Mutating a minibinder against a bacterial DUF4843 protein

The target is a bacterial DUF4843 domain-containing protein, possibly just one domain of it.

Target sequence: MKKTLYFVLSVILLTHTACFKDPEVLYSGPAVVEFNAAIVAGAPVSFPTINVNNGAGDIFARVNLVGEQRPNDVTILYRVDPTRTTAVEGTHYQLLNKVGSNGSFVIPANRSTAECGVRILQSAPSPGNAVLLVLELLGTEDGSIKASENYKRLTYRIML

Starting minibinder sequence: GPLSLQEQIEIMEKLIQKQVKKLTPEQKELYNEIVKLAEEIAEELDVEEKSGKVAAKYLALLILRNGIKNEEEKKDFIRNSIENMLAAQ

Structure prediction before any mutation:
């Protein structure tokens, strides 16, 4: 059976996210990082929720760098949003890489994509219940790459 | 009420064409090459033709916006994007 692709319509998305004024410069705005799952929805703002199973193990969210590629590896920070998260670190999840209290991942030199990885732990089953793990991109420590305000959050709904 | 799939496709195509009109001839040539690549990958992933063609155009605009130049990275971006679109159902 053929698969159908759906959009969450966004009249504003293409008018606010791209500027093609110079043929040799395809993007001239400030460099940002965004979740791929957020931008592909086609909406002007998107913070998607992805259902995941208890004990799913290592899972990855793709992150896009929008703007000039860097000649060196770049570390991107992210945090678990404490106001929206109900999952408990060490019980429901672990972050695969950390810098201090933040999660981290690397965009390789001369690339525009990387993966943000978390581990979904096996916790006590509770059918019909779920906990939320909300990831929020922060960009680089020095601020040279910022988080896209409209596409910086992704929620894993962990089904217990 | 919420928009039907056909209404979503029609509006999305209009937005895409508005952006394509802003492209230089050189950028439009690159856009068209990426659209063909994305359509091939959508077909490989067994995506329905009509929605696949609209998605391919949107992904081509995103590739231009993001400045992705490497061919293998373009392919990976397209595959991952389609997978994310499917997972969001």
């Amino acid at each position: 059976m053929k698969k159908t692709l759906y959009f969450v319509l966004s009249v504003i998305l293409l008018t606010h996210t791209a500027c093609f004024k110079d043929p040799e410069v395809l993007y001239s705005g400030p460099a940002v990082v965004e979740f791929n799952a957020a931008i592909v929805a086609g909406a002007p703002v998107s913070f998607p929720t992805i259902n995941v199973n208890n004990g799913a193990g290592d899972i990855f969210a793709r992150v896009n760098l929008v703007g000039e590629q860097r000649p060196n590896d770049v570390t991107i920070l992210y945090r678990v949003d404490p106001t929206r998260t109900t999952a408990v670190e060490g019980t429901h999840y672990q972050l695969l890489n950390k810098v201090g209290s933040n999660g981290s991942f690397v965009i390789p030199a001369n690339r525009s994509t990387a993966e943000c990885g978390v581990r979904i732990l096996q916790s006590a089953p509770s059918p019909g219940n779920a906990v939320l793990l909300v990831l929020e991109l922060l960009g680089t420590e020095d601020g040279s790459i910022k988080a896209s305000e409209n596409y910086k959050r992704l929620t894993y709904r962990i089904m217990l | 009420g919420p928009l039907s799939l056909q209404e979503q496709i029609e509006i999305m195509e209009k937005l895409i064409q508005k952006q394509v009109k802003k492209l230089t001839p050189e950028q439009k040539e690159l856009y068209n090459e990426i659209v063909k690549l994305a359509e091939e990958i959508a077909e490989e992933l067994d995506v329905e033709e009509k929605s696949g063609k609209v998605a391919a155009k949107y992904l081509a605009l995103l590739i231009l916006r993001n400045g992705i130049k490497n061919e293998e990275e373009k392919k990976d971006f397209i595959r991952n994007s389609i997978e994310n679109m499917l997972a969001a159902q």

Every structure and outcome here comes from computer prediction, not from an experiment.

The first variant, R65Y+N80V, scores far below the starting design. In the starting binder, Arg65 on helix 3 forms a salt bridge with target Glu34 and rests against target Ile39 and Val66, while Asn80 on helix 4 meets target Arg62. Tyrosine cannot supply arginine's positive charge, which may explain the loss, but the variant has no reliable placement on the target from which to read new contacts.

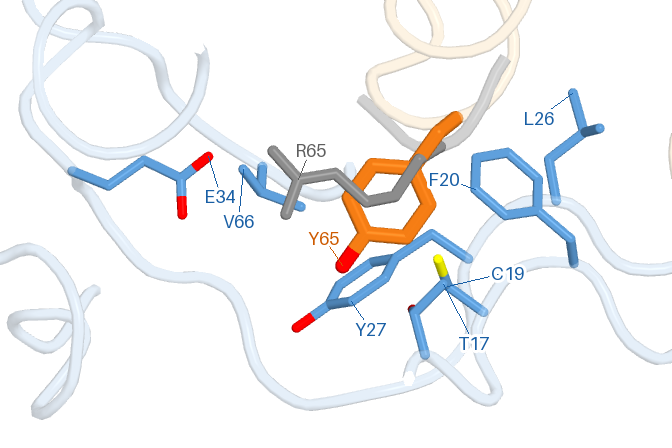
R65Y, with the old side chain in gray, the new one in orange, and target residues including Tyr27, Glu34 and Val66 in blue. Only one of the repeated predictions is pictured each time, with dashes for its possible hydrogen bonds; some don't hold up in repeat predictions, and the text doesn't count them.

L15Q+L45M+N66I, also made from the starting design, is predicted to improve binding. Binder Asn66 only grazed the target, whereas Ile66 sits against target Asn64 and makes a backbone hydrogen bond with target Gly67. The binder's neighboring loop gains contacts with target Ser112 and Gln69. On helix 1, Gln15 meets target Leu14 more fully than leucine did, and on helix 2, Met45 keeps the backbone bond to target Lys3. A closer fit around binder position 66 is a plausible contributor, though the mutations cannot be separated. All three carry forward.

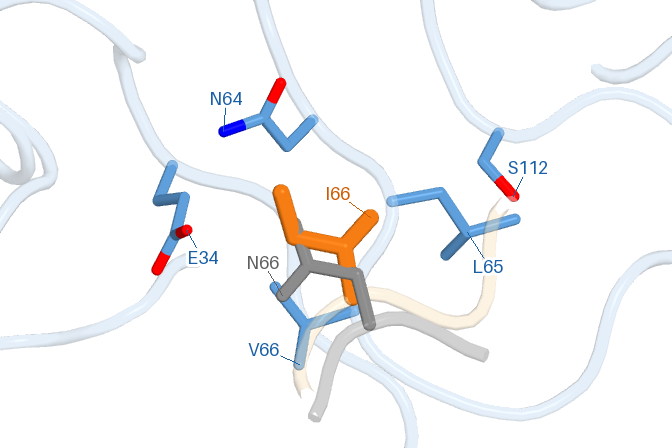
N66I beside target Asn64, Leu65, Val66 and Ser112.

With I66M+E73Y+D76E, predicted binding is greatly reduced relative to the best design so far. Binder Glu73, on helix 4, hydrogen bonds to the backbone of target Ser112 and Thr113 and to the Thr113 side chain. Of these bonds, tyrosine keeps only the one to Ser112. Binder Met66 loses the bond to target Gly67, and the binder shifts position. A new salt bridge from binder Glu76 to target Arg111 apparently fails to compensate.

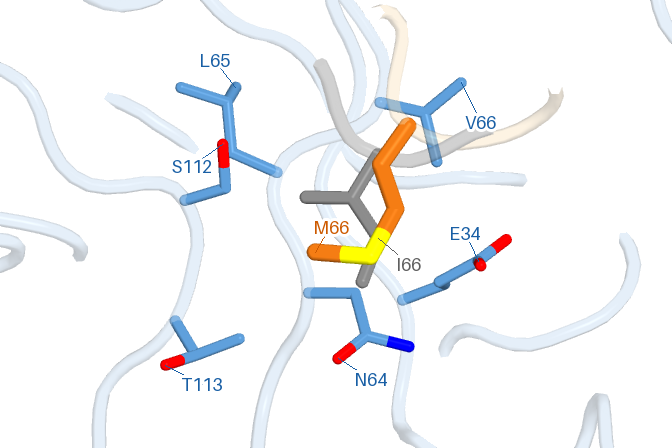
I66M among target Asn64, Val66, Ser112 and Thr113.

I66V+I68M+E73R is a much poorer predicted binder. It shortens binder Ile66 beside target Asn64, reshapes binder Ile68 beside target Ser112, and reverses the charge of binder Glu73. Arginine cannot accept hydrogen bonds as a carboxylate does, and it may be repelled by target Arg111. This remains an inference, because the modelled complex is too uncertain to interpret.

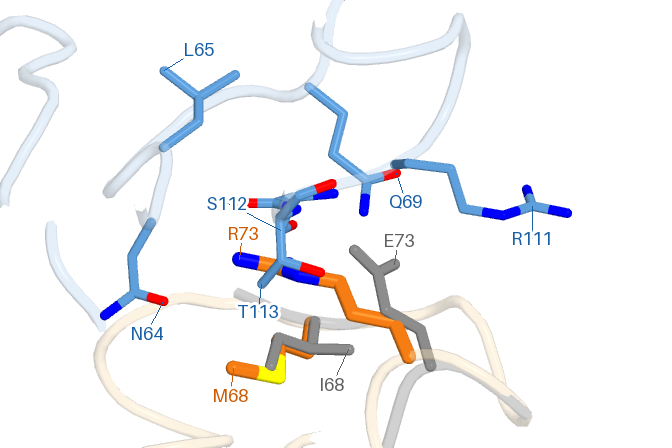
E73R and I68M, overlaid on the earlier design's pose, near target Arg111, Ser112 and Thr113.

L61A+E73K+I82M is predicted to impair binding severely, leaving no dependable binding orientation. Binder Leu61 had no consistent target contact, and binder Ile82 only brushed target Leu5. Suspicion therefore falls on the lysine, another positive charge in place of the hydrogen-bonding glutamate, although the other mutations could disturb the binder's own helical packing.

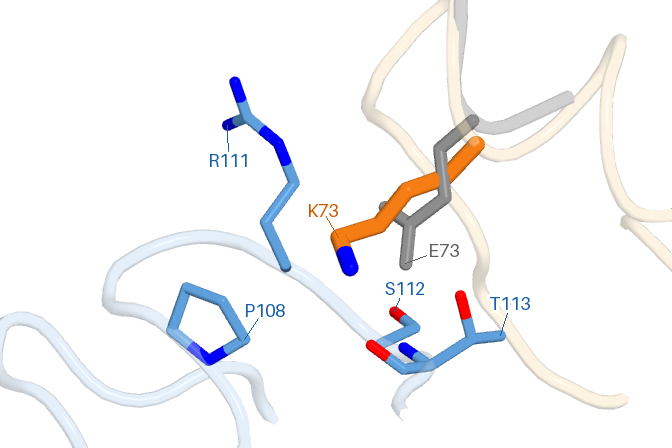
E73K, overlaid on the earlier design's pose, with target Pro108, Arg111, Ser112 and Thr113.

V47A+R65K+K69D scores below the best design so far. Binder Ala47 still touches target Leu5, and binder Asp69 hydrogen bonds to target Gln69, which lysine had rested against. Binder Lys65 retains a positive charge but leaves target Glu34 and Val66 for Tyr27. Charge alone may be insufficient here, since arginine's longer reach and flat, branched tip are well suited to pairing with a carboxylate.

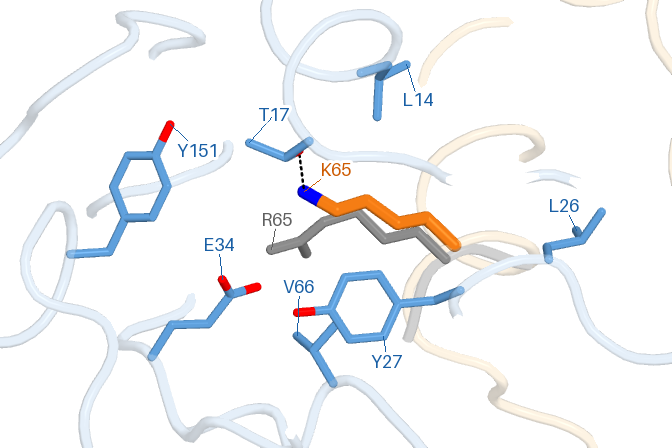
R65K with target residues including Tyr27, Glu34 and Val66.

For E48Q+E73Y, predicted binding is sharply reduced. Binder position 48 bonds to target Lys3 through its backbone, and glutamine preserves that link. Binder Tyr73 reaches target Gln69 but again gives up the hydrogen bonds to target Thr113, and the binder moves on the surface. With the other mutation so conservative, the loss of Glu73 is the likelier cause.

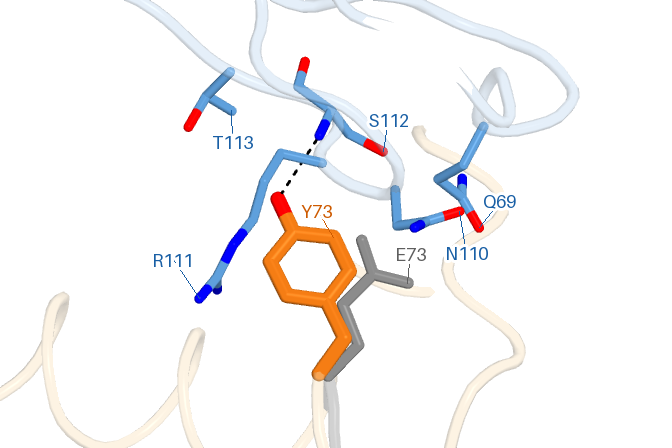
E73Y, with the old binder overlaid on the new pose, near target Gln69, Arg111, Ser112 and Thr113.

I66Y+K69Y+N70Y scores far below the best design so far. The original binder residues, at the end of helix 3 and in the following loop, touch target Asn64, Gln69 and Arg111 respectively. Three aromatic rings may crowd a turn that lies close enough to the target for backbone hydrogen bonding, but the prediction offers no trustworthy arrangement to confirm it.

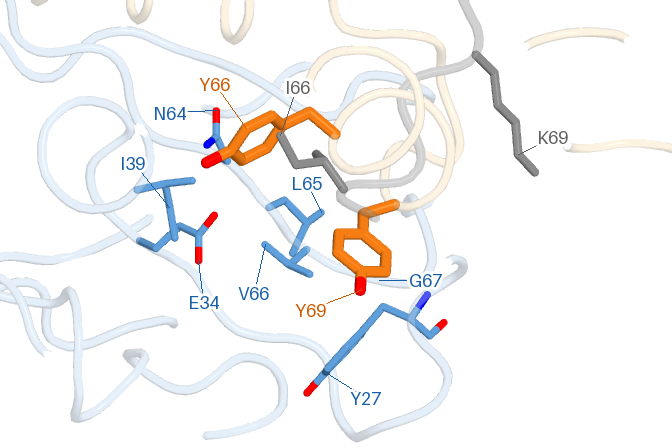
I66Y and K69Y, overlaid on the earlier design's pose, near target Tyr27, Asn64, Val66 and Gly67.

G52A+I66N+D76E is a poorer predicted binder. Binder position 52 stays out of contact, and binder Glu76 gains a salt bridge with target Arg62. Restoring binder Asn66, however, leaves only glancing contacts there, and the adjacent loop lets go of target Ser112, Gln69 and Arg111. This reverses much of what appeared alongside N66I, supporting the idea that isoleucine helps seat the loop.

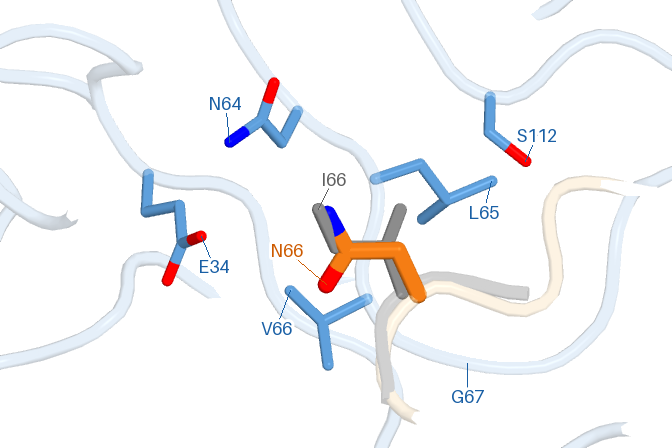
I66N beside target Asn64, Val66, Gly67 and Ser112.

L23V+R65W+N70I is predicted to impair binding greatly. Binder Leu23 had no persistent target contact, while binder Asn70 lay against target Arg111. Tryptophan at binder position 65 adds bulk and removes the charge that paired with target Glu34. The new contacts are uncertain, but the outcome fits the earlier arginine replacements.

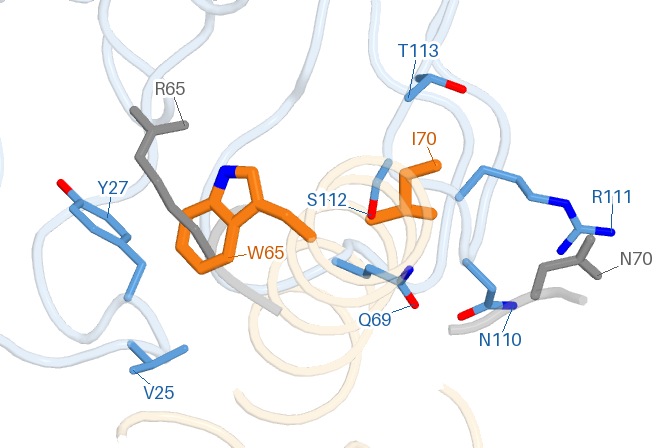
R65W and N70I, overlaid on the earlier design's pose, near target Tyr27, Gln69 and Arg111.

With L23M+L86F+Q89N, predicted binding is essentially unchanged. Near the binder's C terminus, Phe86 adds target Thr4 to leucine's contacts with Lys3 and Leu5. The shorter binder Asn89 keeps a bond to the target Thr4 backbone but trades Tyr6 for Lys3, and binder Met23 just skims target Leu26. Gains and losses seem to balance, and the mutations are not kept.

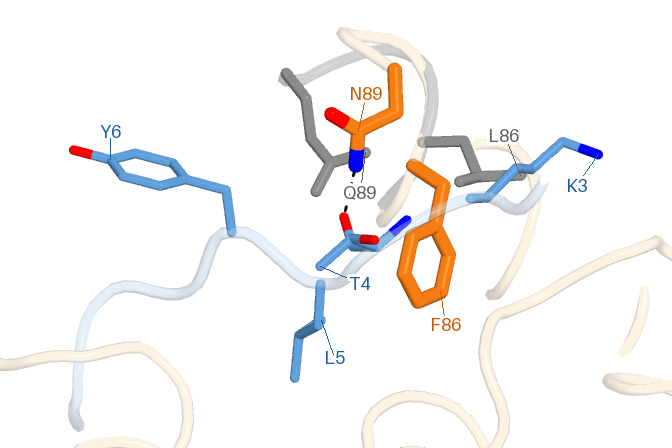
Q89N and L86F, with the old binder overlaid on the new pose, beside target Lys3, Thr4, Leu5 and Tyr6.

E26K+E43K is a better predicted binder. Both mutations reverse charges on helix 2, at positions that had no regular target contact. Binder Lys26 now lies against target Glu24, and neighboring Gln27 gains a hydrogen bond to the backbone of target Val25. Binder Lys43 remains out of contact. A more positive helix may suit this acidic target loop, which also holds Asp22, although neither new lysine forms a salt bridge. Both join the best design so far.

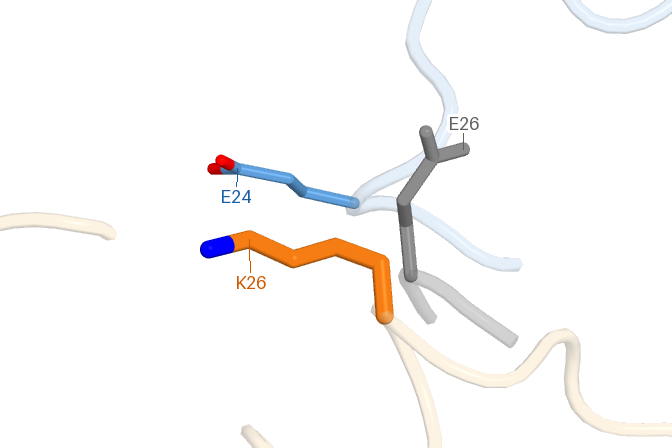
E26K beside target Glu24.

K69Y+D76N+N80E scores far below that updated design. Tyrosine removes the charge of binder Lys69, which now pairs with target Asp22. On helix 4, Asp76 had only a marginal contact with target Arg62, while Asn80 touched that arginine and hydrogen bonded to target Asn36. Losing the salt bridge or the position 80 amide could be responsible, but the variant cannot be placed well enough to tell.

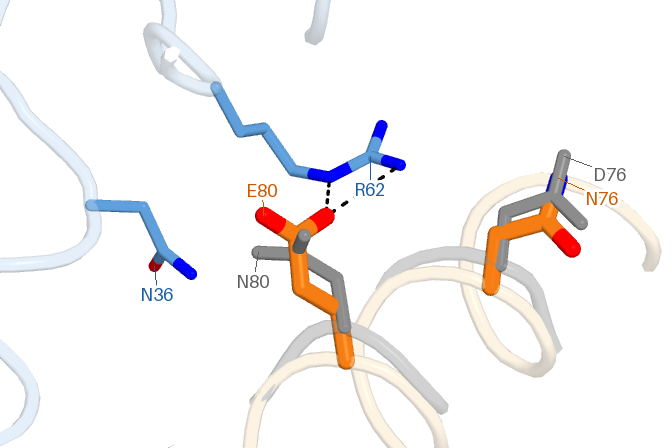
N80E and D76N with target Asn36 and Arg62.

N70Q+E72D leaves predicted binding about the same. Binder Gln70 has a looser contact with target Arg111 than asparagine did, while binder Asp72 forms a salt bridge to it that glutamate lacked. One way of engaging this arginine appears to substitute for another, and the variant is set aside.

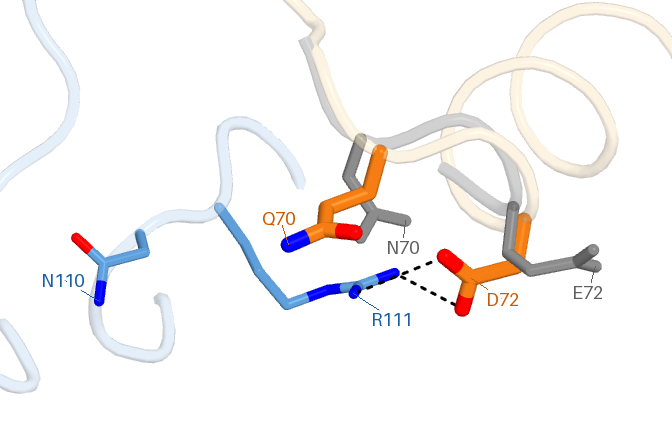
N70Q and E72D near target Asn110 and Arg111.

For Q19L+K69Q+E73N, predicted binding is greatly reduced, and no convincing complex emerges. The mutations alter binder Gln19 beside target Leu14, neutralize the binder's partner for target Asp22, and replace binder Glu73 with a shorter, uncharged amide. Asparagine can hydrogen bond, but it may lack the reach or charge to hold target Ser112 and Thr113.

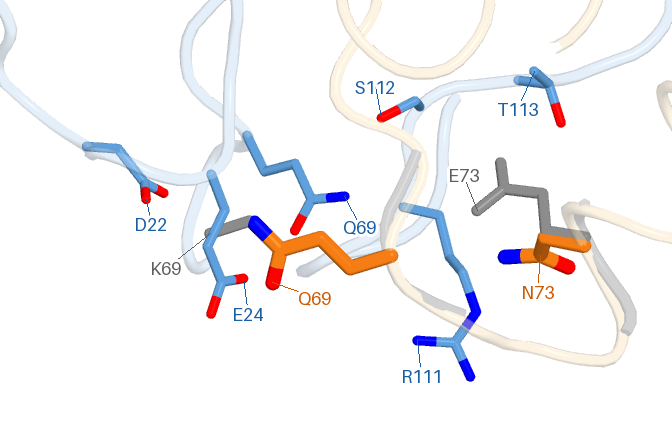
E73N and K69Q, overlaid on the earlier design's pose, with target residues including Asp22, Ser112 and Thr113.

M12Q+L64I scores about level with the best design so far. Binder Gln12 keeps methionine's contact with target Phe7, adds a hydrogen bond to its backbone and reaches target Leu9, but binder Gln8 loses its own bond to Phe7. Binder Ile64 preserves both the packing and the backbone bond with target Leu26. Either aliphatic side chain seems acceptable there, and neither mutation carries forward.

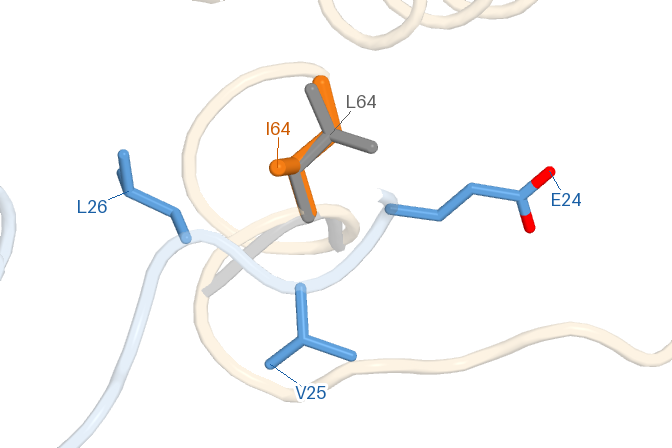
L64I beside target Glu24, Val25 and Leu26.

S51W+L61V+K69H is predicted to impair binding. Binder Ser51, on helix 3, nestles against target Leu5 and hydrogen bonds to its backbone. Tryptophan makes no lasting contact, perhaps because it is too large for that spot. Binder His69 also loses the salt bridge with target Asp22, which could share the blame, while binder position 61 remains peripheral.

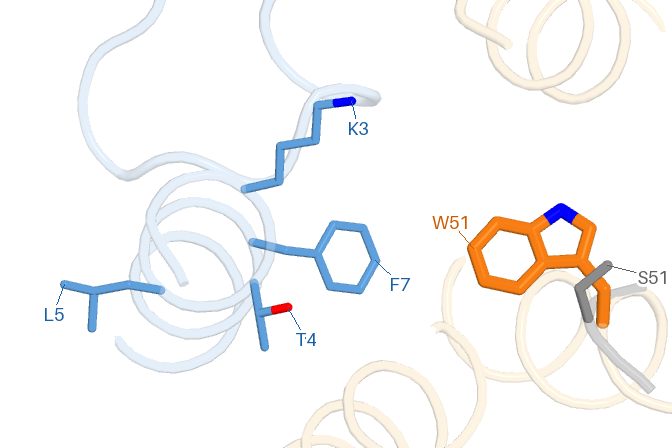
S51W with target Lys3, Thr4, Leu5 and Phe7.

With G1S+L62N+E72D, predicted binding is improved, and all three mutations are kept. Binder Asn62, on helix 3, makes less contact with target Ile39 than leucine did, and neither binder Ser1 nor Asp72 touches the target consistently. Elsewhere, binder Tyr58 gains contact with target Gly42, binder Asn84 with target Val40, and binder Gln89 with the target Thr4 backbone. The interface may settle differently, but contacts at the mutated positions do not explain the gain.

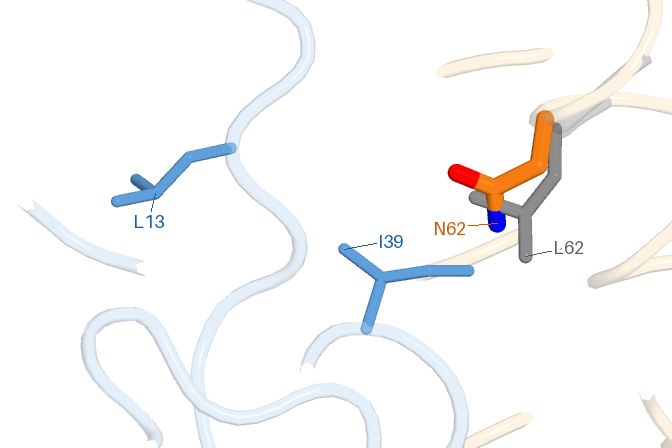
L62N near target Leu13 and Ile39.

This last variant is the best design overall and a far better predicted binder than the start, with a confidently modelled interface. It carries G1S+L15Q+E26K+E43K+L45M+L62N+N66I+E72D.

Final sequence: SPLSLQEQIEIMEKQIQKQVKKLTPKQKELYNEIVKLAEEIAKEMDVEEKSGKVAAKYLALNILRIGIKNEDEKKDFIRNSIENMLAAQ

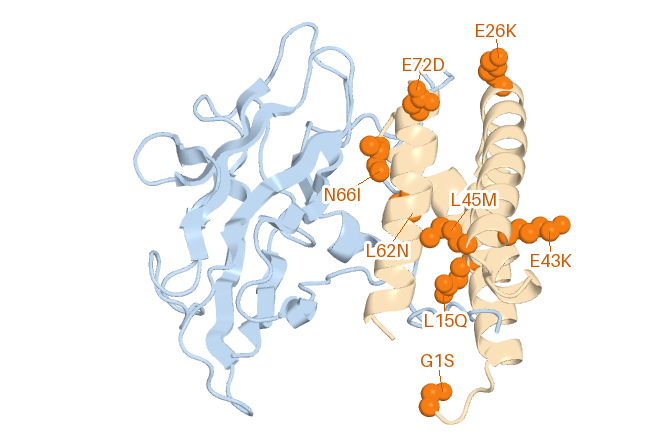
The final complex, with the target in pale blue, the binder in pale orange, and side chains that differ from the start as orange spheres.

Because mutations always came in groups, the preferences of individual positions are inferences. The predictions most consistently favor glutamate at binder position 73, hydrogen bonding with target Ser112 and Thr113, and arginine at binder position 65, pairing with target Glu34. They also favor isoleucine at binder position 66 against target Asn64, lysine at 69 near target Asp22, asparagine at 80 beside target Asn36, and a small polar serine at 51 against target Leu5. A more positive helix 2 appears helpful. Around these positions, the best design retains hydrophobic contacts from binder Met12, Val47, Val54, Met85 and Leu86 to target Leu5 or Phe7, and from an aliphatic residue at binder position 64 to target Leu26.

The predictions disfavor aromatic, basic or short neutral replacements for binder Glu73, and even lysine in place of Arg65. Variants with large rings at binder positions 51, 65, 66, 69 or 70 all score lower, and a new salt bridge from position 76 does not rescue a variant that loses contacts around 66 or 73. There appears to be more freedom at binder positions 12, 62, 72, 86 and 89, provided the polar anchors and the close-fitting turn after helix 3 stay intact.